How does a small protein hold a surface where greasy side chains lie among amides, hydroxyls and positive charges? Covering the hydrocarbon is favorable, but any polar group buried along with it needs a partner to replace water. That was the problem posed by a site on cobalt chelatase from Alicyclobacillaceae, faced here by the β-strands of a 92-residue minibinder. All structures and binding changes were computed, not measured.

The target sequence: MNQIESVLTTPITKRRVLAQVVVCAGCCCGRIDKNKPPIPLDWLKKSWKERKLLKTVQLTISGCLGPCDILNVVSILTADGQFWFGGLVTDEPYQELLAWAEETRELGYPAPLPDLLRPYQFSRFHDISGGAES

The starting binder: GKPPKKVLVEVPFYDKDKGRTDTVYVLLTRDKKGKWSAEVVKIEYSGNILEVEIYINEDEEYNEVVVTFMIYVFNKKGQLLEQHFIAVTLPN

Backbone model:
């Protein structure tokens, strides 16, 4: 059946998505078989579910996001823009992402990015003129 | 499995540079195996250059699919003017 159904994008659903965290898993990221830093994927998925974040902050486990030279990579999408973080080689940045997501849910709008994440921030789209670089 | 399905999503956003609302039209398709995909099929033109990133997430707990869009608005010189994050939730 090829019938098309139109859906308006203004929140017409039961959930209000404020942000999305995209975790690179694949290509070079999380390849402990090649001595690359692990990604705590099971912990992230479990934590997101236990704290009921998916109605407010999406967690997406994606394949390669492109910048394989800056292991491991995460992106945050909000109405304020897309932010990129690389070099996530310990668990601490992921704990900060979880705390940020929970704060975002509590506030009802995207929380300020944690100071701990600033050293990891990079500009993914170098050809974007006029944007701030971290 | 679930029957195939096509959903046309109208994604309006306010382009502050042009002072008007533009719309991106995205066709969401669920195939015979129940897998969703997305394709931009039309953009109502504002004179700016748009790039659209689309992510599809299935939420098995609520039997829903969440589709998120990041719309980048560039002027003709390639300078980024605006970004718009939009989410649509569908029953799966």
């Amino acid at each position: 059946m090829n019938q098309i159904e139109s859906v308006l994008t203004t929140p017409i659903t039961k959930r209000r998505v404020l942000a999305q965290v995209v975790v690179c898993a694949g290509c070079c990221c999380g390849r402990i078989d090649k001595n690359k830093p692990p990604i705590p994927l099971d912990w992230l998925k479990k934590s997101w579910k236990e704290r009921k974040l998916l109605k407010t902050v999406q967690l997406t486990i994606s394949g390669c996001l492109g910048p394989c030279d800056i292991l491991n990579v995460v992106s945050i999408l909000t109405a304020d823009g897309q932010f990129w973080f690389g070099g996530l080689v310990t668990d601490e940045p992921y704990q900060e992402l979880l705390a940020w997501a929970e704060e975002t849910r509590e506030l009802g709008y995207p929380a300020p990015l944690p100071d701990l994440l600033r050293p990891y921030q990079f500009s993914r789209f170098h050809d974007i003129s006029g944007g701030a670089e971290s | 499995g679930k029957p195939p399905k096509k959903v046309l999503v109208e994604v309006p956003f306010y382009d502050k540079d042009k002072g008007r609302t533009d719309t991106v039209y995205v066709l969401l398709t669920r195939d015979k195996k129940g897998k969703w995909s997305a394709e931009v099929v039309k953009i109502e033109y504002s004179g700016n250059i748009l790039e659209v990133e689309i992510y599809i997430n299935e939420d098995e707990e609520y039997n829903e699919v969440v589709v998120t869009f990041m719309i980048y608005v560039f002027n003709k010189k390639g300078q980024l003017l605006e970004q718009h994050f939009i989410a649509v939730t569908l029953p799966n």

Each mutant was made from the baseline, the best design so far, and compared with it. Every edit was in the binder.

## Positions 9 and 70

With Val9→Phe/Met70→Ile, predicted binding deteriorated sharply. Val9, on strand 1, had only grazed the target's Val7 and Thr9, while Met70, on strand 5, had rested against target Leu77. The mutant could not be placed reliably, and either the bulky ring or the branched isoleucine may have fitted poorly.

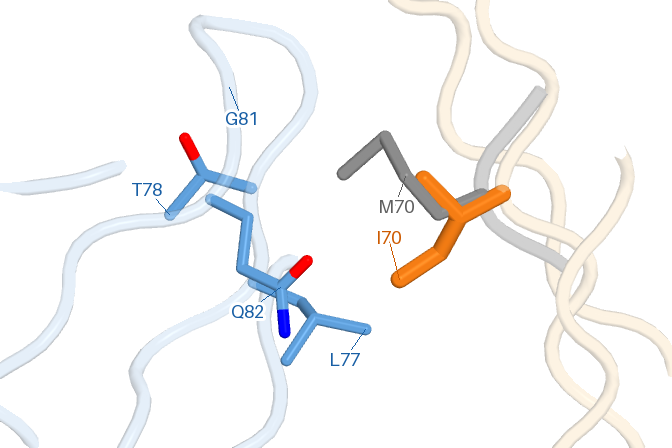
Met70→Ile is laid onto the baseline pose near target Leu77 and Gln82, with the old side chain gray, the new one orange and target residues blue. Throughout, dashed lines are the polar contacts of just the one model drawn; the text counts only contacts that most of the models share.

## Positions 55 and 83

The Tyr55→Asn/Gln83→Leu mutant was modelled as far looser, with no dependable pose. Tyr55, on strand 4, had covered target Gln20, Val22 and Leu77. Gln83, on strand 6, had touched target Gly81 and hydrogen-bonded to the backbone of target Gln82. Asparagine lacks the ring and leucine the amide, so both losses could have mattered.

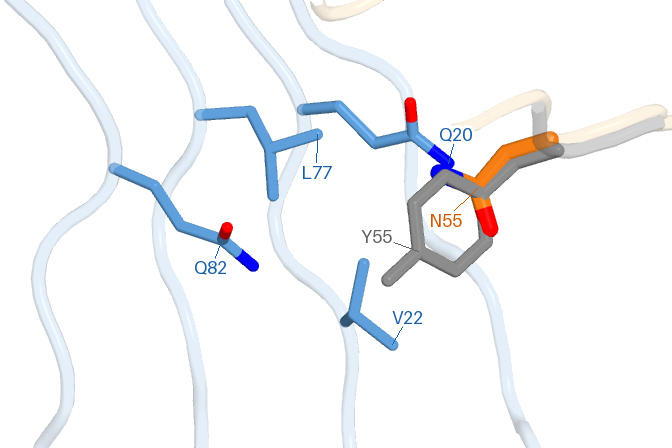
Tyr55→Asn is overlaid on the baseline pose beside target Gln20, Val22 and Leu77.

## Positions 5 and 70

Lys5→Arg/Met70→Ile was predicted to be detrimental and left the pose uncertain. Lys5, on strand 1, had merely brushed target Glu5, and arginine kept its charge. Suspicion therefore fell on isoleucine, which may reach target Leu77 less well than methionine, although it was never tested alone.

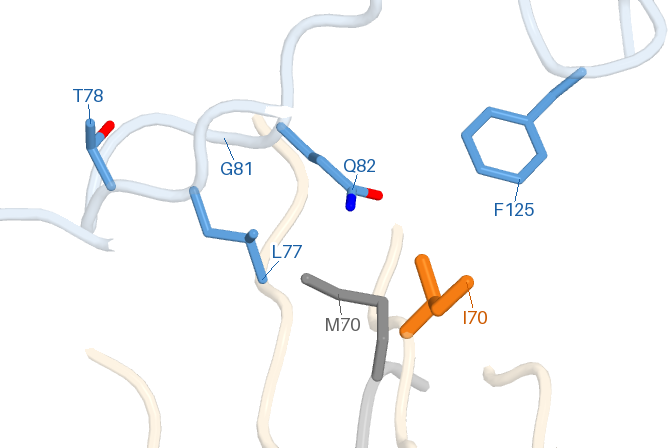
Met70→Ile is shown with target Leu77, Gln82 and Phe125.

## Position 10

With Glu10→Pro, computed binding stayed about the same, and the edit was not kept. Glu10, on strand 1, had made backbone hydrogen bonds with target Val7 and Thr9. Proline, which has no backbone NH, leaned on target Leu8 instead. Meanwhile, binder Leu8 gained backbone bonds to target Ser6 and Leu8, which perhaps compensated.

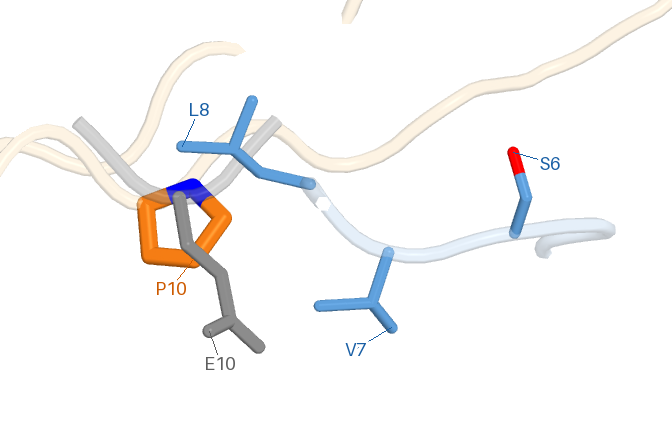
Glu10→Pro appears beside target Ser6, Val7 and Leu8.

## Position 57

The Asn57→Gly mutant was predicted to be much looser, and no convincing pose emerged. Asn57, on strand 4, had hydrogen-bonded to target Thr60. Glycine removed the side chain and, being flexible, may also have unsettled the strand.

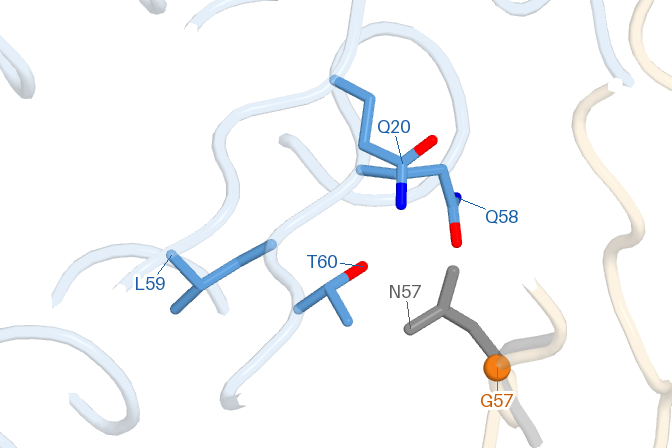
Asn57→Gly is laid onto the baseline pose near target Gln20, Gln58 and Thr60.

## Position 86

Ile86→Lys was predicted to benefit binding and entered the baseline. Ile86, on strand 6, had scarcely reached target Thr9, and lysine made no lasting contact, so the contacts did not explain the gain. A charged side chain may simply have suited a position open to water.

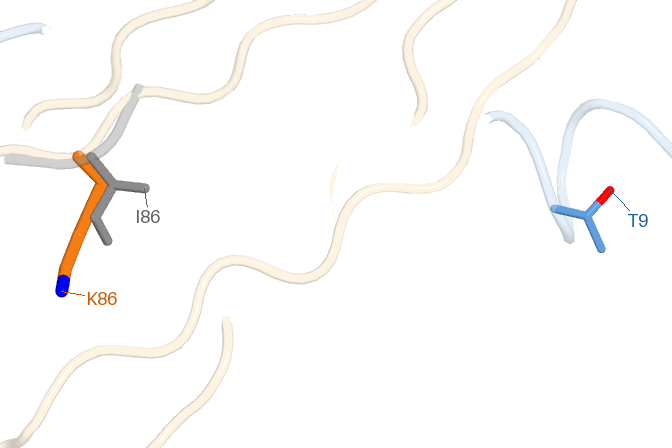
Ile86→Lys is shown near target Thr9.

## Position 62

With Tyr62→Trp, modelled binding deteriorated relative to the new baseline. Both rings lay against target Lys55 from a binder loop, and binder Thr89 even gained contact with target Thr13. Nothing in those contacts accounted for the loss.

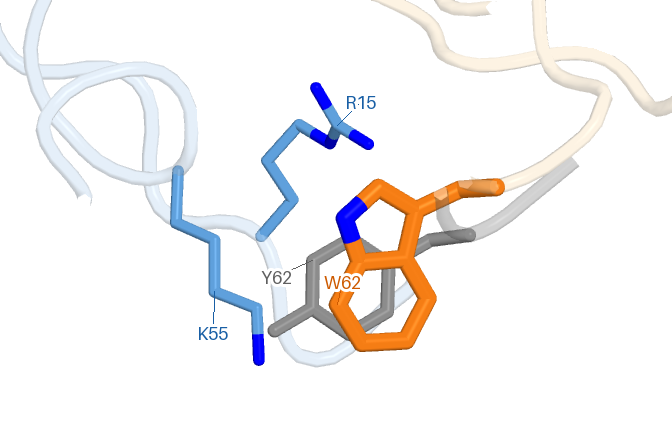
Tyr62→Trp appears with target Arg15 and Lys55.

## Position 66

The Val66→Asn mutant was computed to be far looser and lacked a trustworthy pose. Val66, on strand 5, had nestled against target Arg15 and Gln58. Both have hydrocarbon stems beneath their polar tips, which may explain why a nonpolar, strand-favoring valine did better than an amide of similar size.

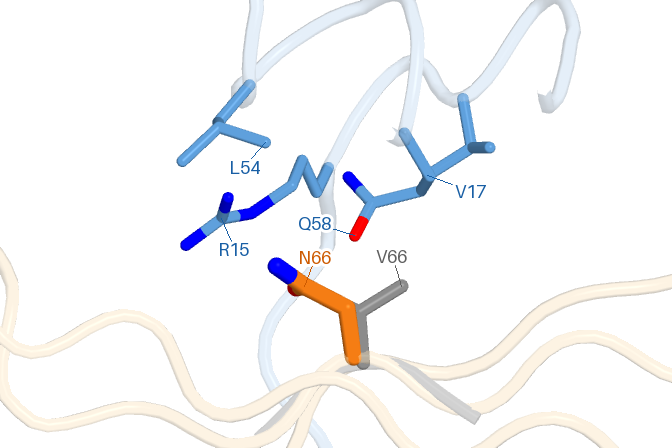
Val66→Asn is overlaid on the baseline pose near target Arg15, Leu54 and Gln58.

## Positions 66 and 74

Val66→Tyr/Phe74→Trp was predicted to be strongly detrimental, and the binder could not be docked with confidence. Both edits enlarged strand 5 side chains. Tyrosine may have crowded target Arg15 and Gln58, or tryptophan may have spoiled the fit that Phe74 had with target Phe125.

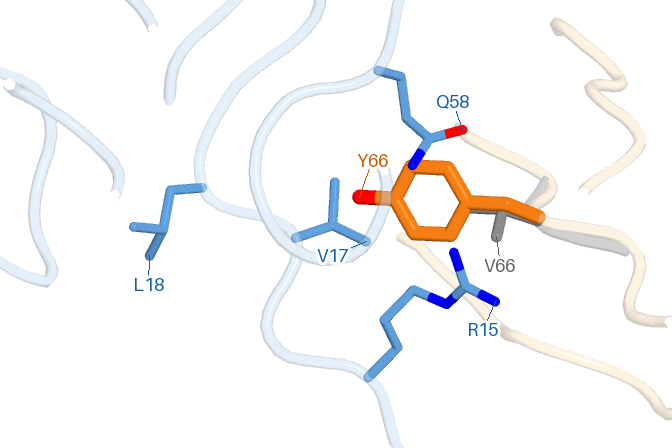
Val66→Tyr is laid onto the baseline pose beside target Arg15, Val17 and Gln58.

## Positions 64 and 83

With Glu64→Ser/Gln83→Met, predicted binding fell steeply, leaving no reliable pose. Glu64, on strand 5, had formed a salt bridge with target Arg15 and a hydrogen bond with target Thr13. Serine could not supply that charge, nor could methionine replace Gln83's hydrogen bond to the target backbone. Either might have been responsible.

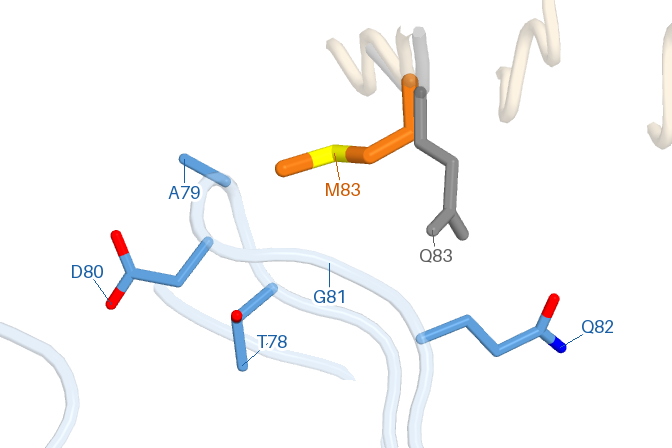
Gln83→Met is overlaid on the baseline pose near target Gly81 and Gln82.

## Positions 70 and 72

The Met70→Phe/Tyr72→Asn mutant was modelled as far tighter and became the baseline. Phe70 kept methionine's contact with target Leu77 and extended onto target Gly81 and Gln82. Further along strand 5, Asn72 retained tyrosine's hydrogen bond to target Gln82 but gave up its packing against that residue and target Phe125.

Nearby, binder Glu53 gained a hydrogen bond to target Gln82, as did binder Asn57 to target Gln20, while binder Gln83 lost its bond to the target backbone. A broader side chain beside a smaller one may have let the sheet settle more snugly, but neither edit could be credited alone.

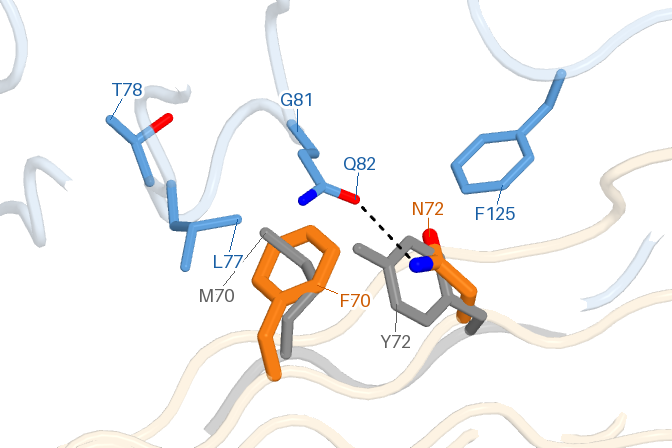
Met70→Phe/Tyr72→Asn is shown with target Leu77, Gly81, Gln82 and Phe125.

## Positions 53 and 62

Glu53→Lys/Tyr62→Met was predicted to do serious harm, and its placement was uncertain. The first edit reversed the charge of the strand 4 residue that had hydrogen-bonded to target Gln82. The second removed the ring lying against target Lys55. Both were plausible causes.

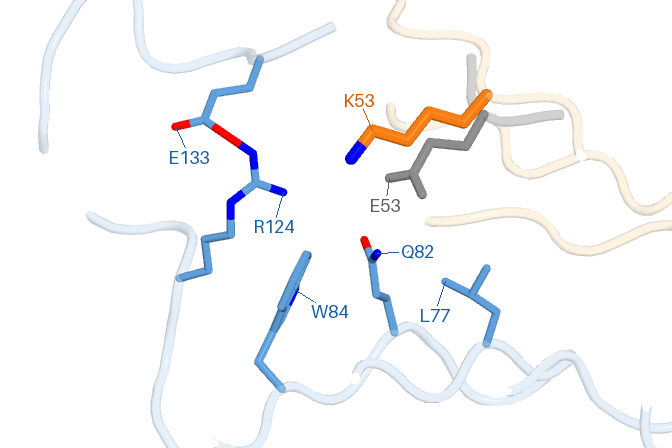
Glu53→Lys is laid onto the baseline pose near target Gln82, Trp84 and Arg124.

## Positions 51 and 64

With Glu51→Arg/Glu64→Tyr, computed binding deteriorated greatly. The binder adopted a different pose, in which neither new residue steadily touched the target. Glu51, on strand 4, had only skimmed target Phe125, so losing Glu64's links to target Arg15 and Thr13 seemed the likelier cause, though the pair was not separated.

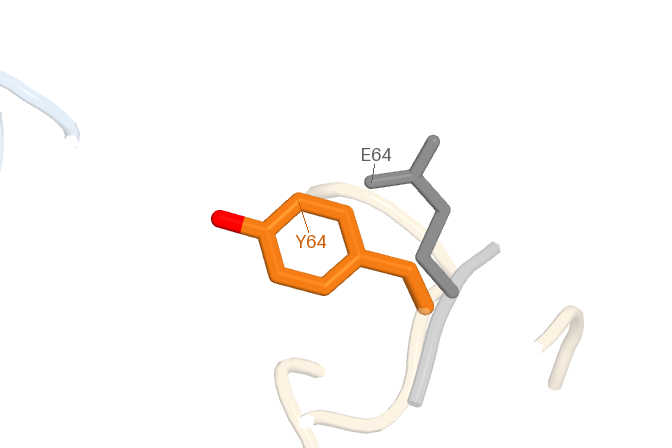
Glu64→Tyr is shown with the old binder laid onto the new pose and no target residue close enough to draw.

## Positions 57 and 78

The Asn57→His/Gly78→Asn mutant was predicted to be much looser and found no credible pose. Asn57 had hydrogen-bonded to target Gln20 and Thr60 while touching target Gln58, and histidine's ring may not have fitted that arrangement. Gly78, on strand 6, had no regular target contact, but replacing it could have strained the binder's fold.

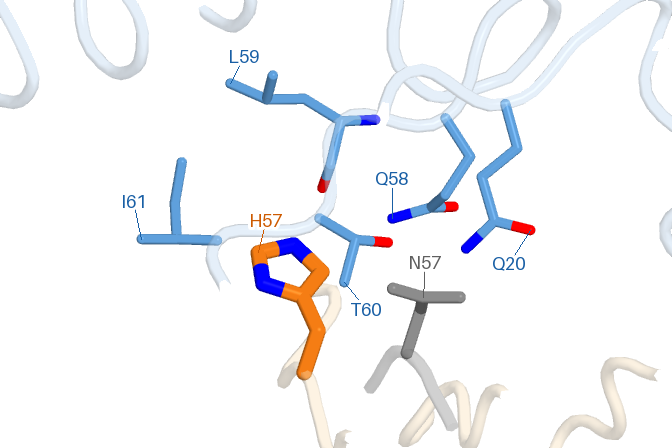
Asn57→His appears beside target Gln20, Gln58 and Thr60.

## Position 90

Leu90→Ser was computed to be highly detrimental. Neither side chain at this strand 6 position held contact with the target, yet the pose shifted. Binder Asn72 lost its hydrogen bond to target Gln82, and binder Thr89 left target Arg15. Leucine may have supported the interface indirectly by bracing the binder's own structure.

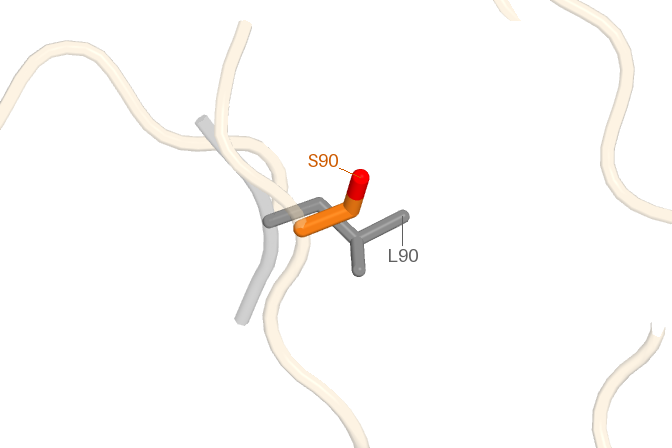
Leu90→Ser is shown with the old binder overlaid on the new pose and no target residue within drawing range.

## Position 85

With Phe85→Val, predicted binding dropped sharply, and the pose became unreliable. From strand 6, Phe85 had spanned target Leu18, Ala19, Leu77 and Thr78. Valine, though also hydrophobic, was probably too short to bridge those separate stretches of the target.

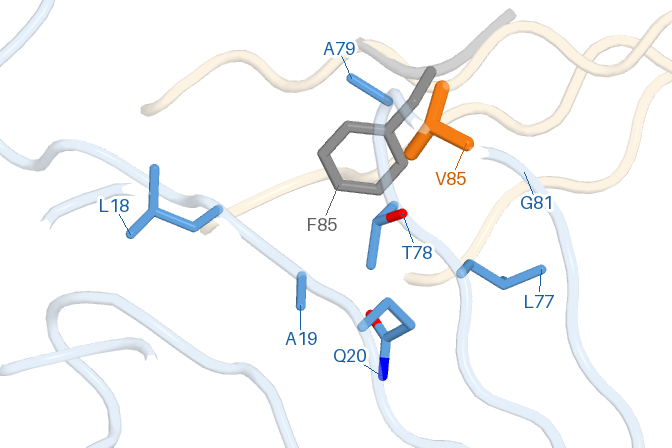
Phe85→Val is laid onto the baseline pose among target Leu18, Ala19, Leu77 and Thr78.

## The final design and its site

The best design carried Met70→Phe/Tyr72→Asn/Ile86→Lys. It was predicted to bind far better than the start, through a confidently modelled interface.

Its sequence: GKPPKKVLVEVPFYDKDKGRTDTVYVLLTRDKKGKWSAEVVKIEYSGNILEVEIYINEDEEYNEVVVTFFINVFNKKGQLLEQHFKAVTLPN

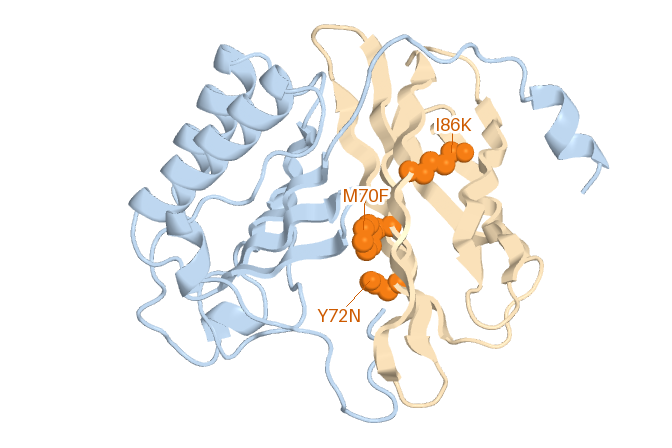
The whole final complex is shown with the target pale blue, the binder pale orange and side chains that differ from the start as orange spheres.

So what did this target want? Around its Leu77, the predictions favored broad aromatic side chains: the binder's Phe85 most clearly, probably Tyr55, and Phe70 when paired with the small, polar Asn72. For target Gln20, Thr60 and Gln82, they favored hydrogen-bonding partners, notably binder Asn57, with Thr68, Glu53 and Asn72 completing the modelled network. Beside target Arg15, the preferred binder set a compact, nonpolar Val66 alongside the acidic Asp59 and Glu64. It also kept Tyr62, rather than tryptophan, against target Lys55.

The predictions argued against shrinking binder Phe85, stripping Asn57 or making Val66 polar. Less certainly, because those edits came in pairs, they disfavored isoleucine at 70 and loss of the acid at 64. Even binder positions without steady target contact counted, with lysine favored over isoleucine at 86 and leucine over serine at 90.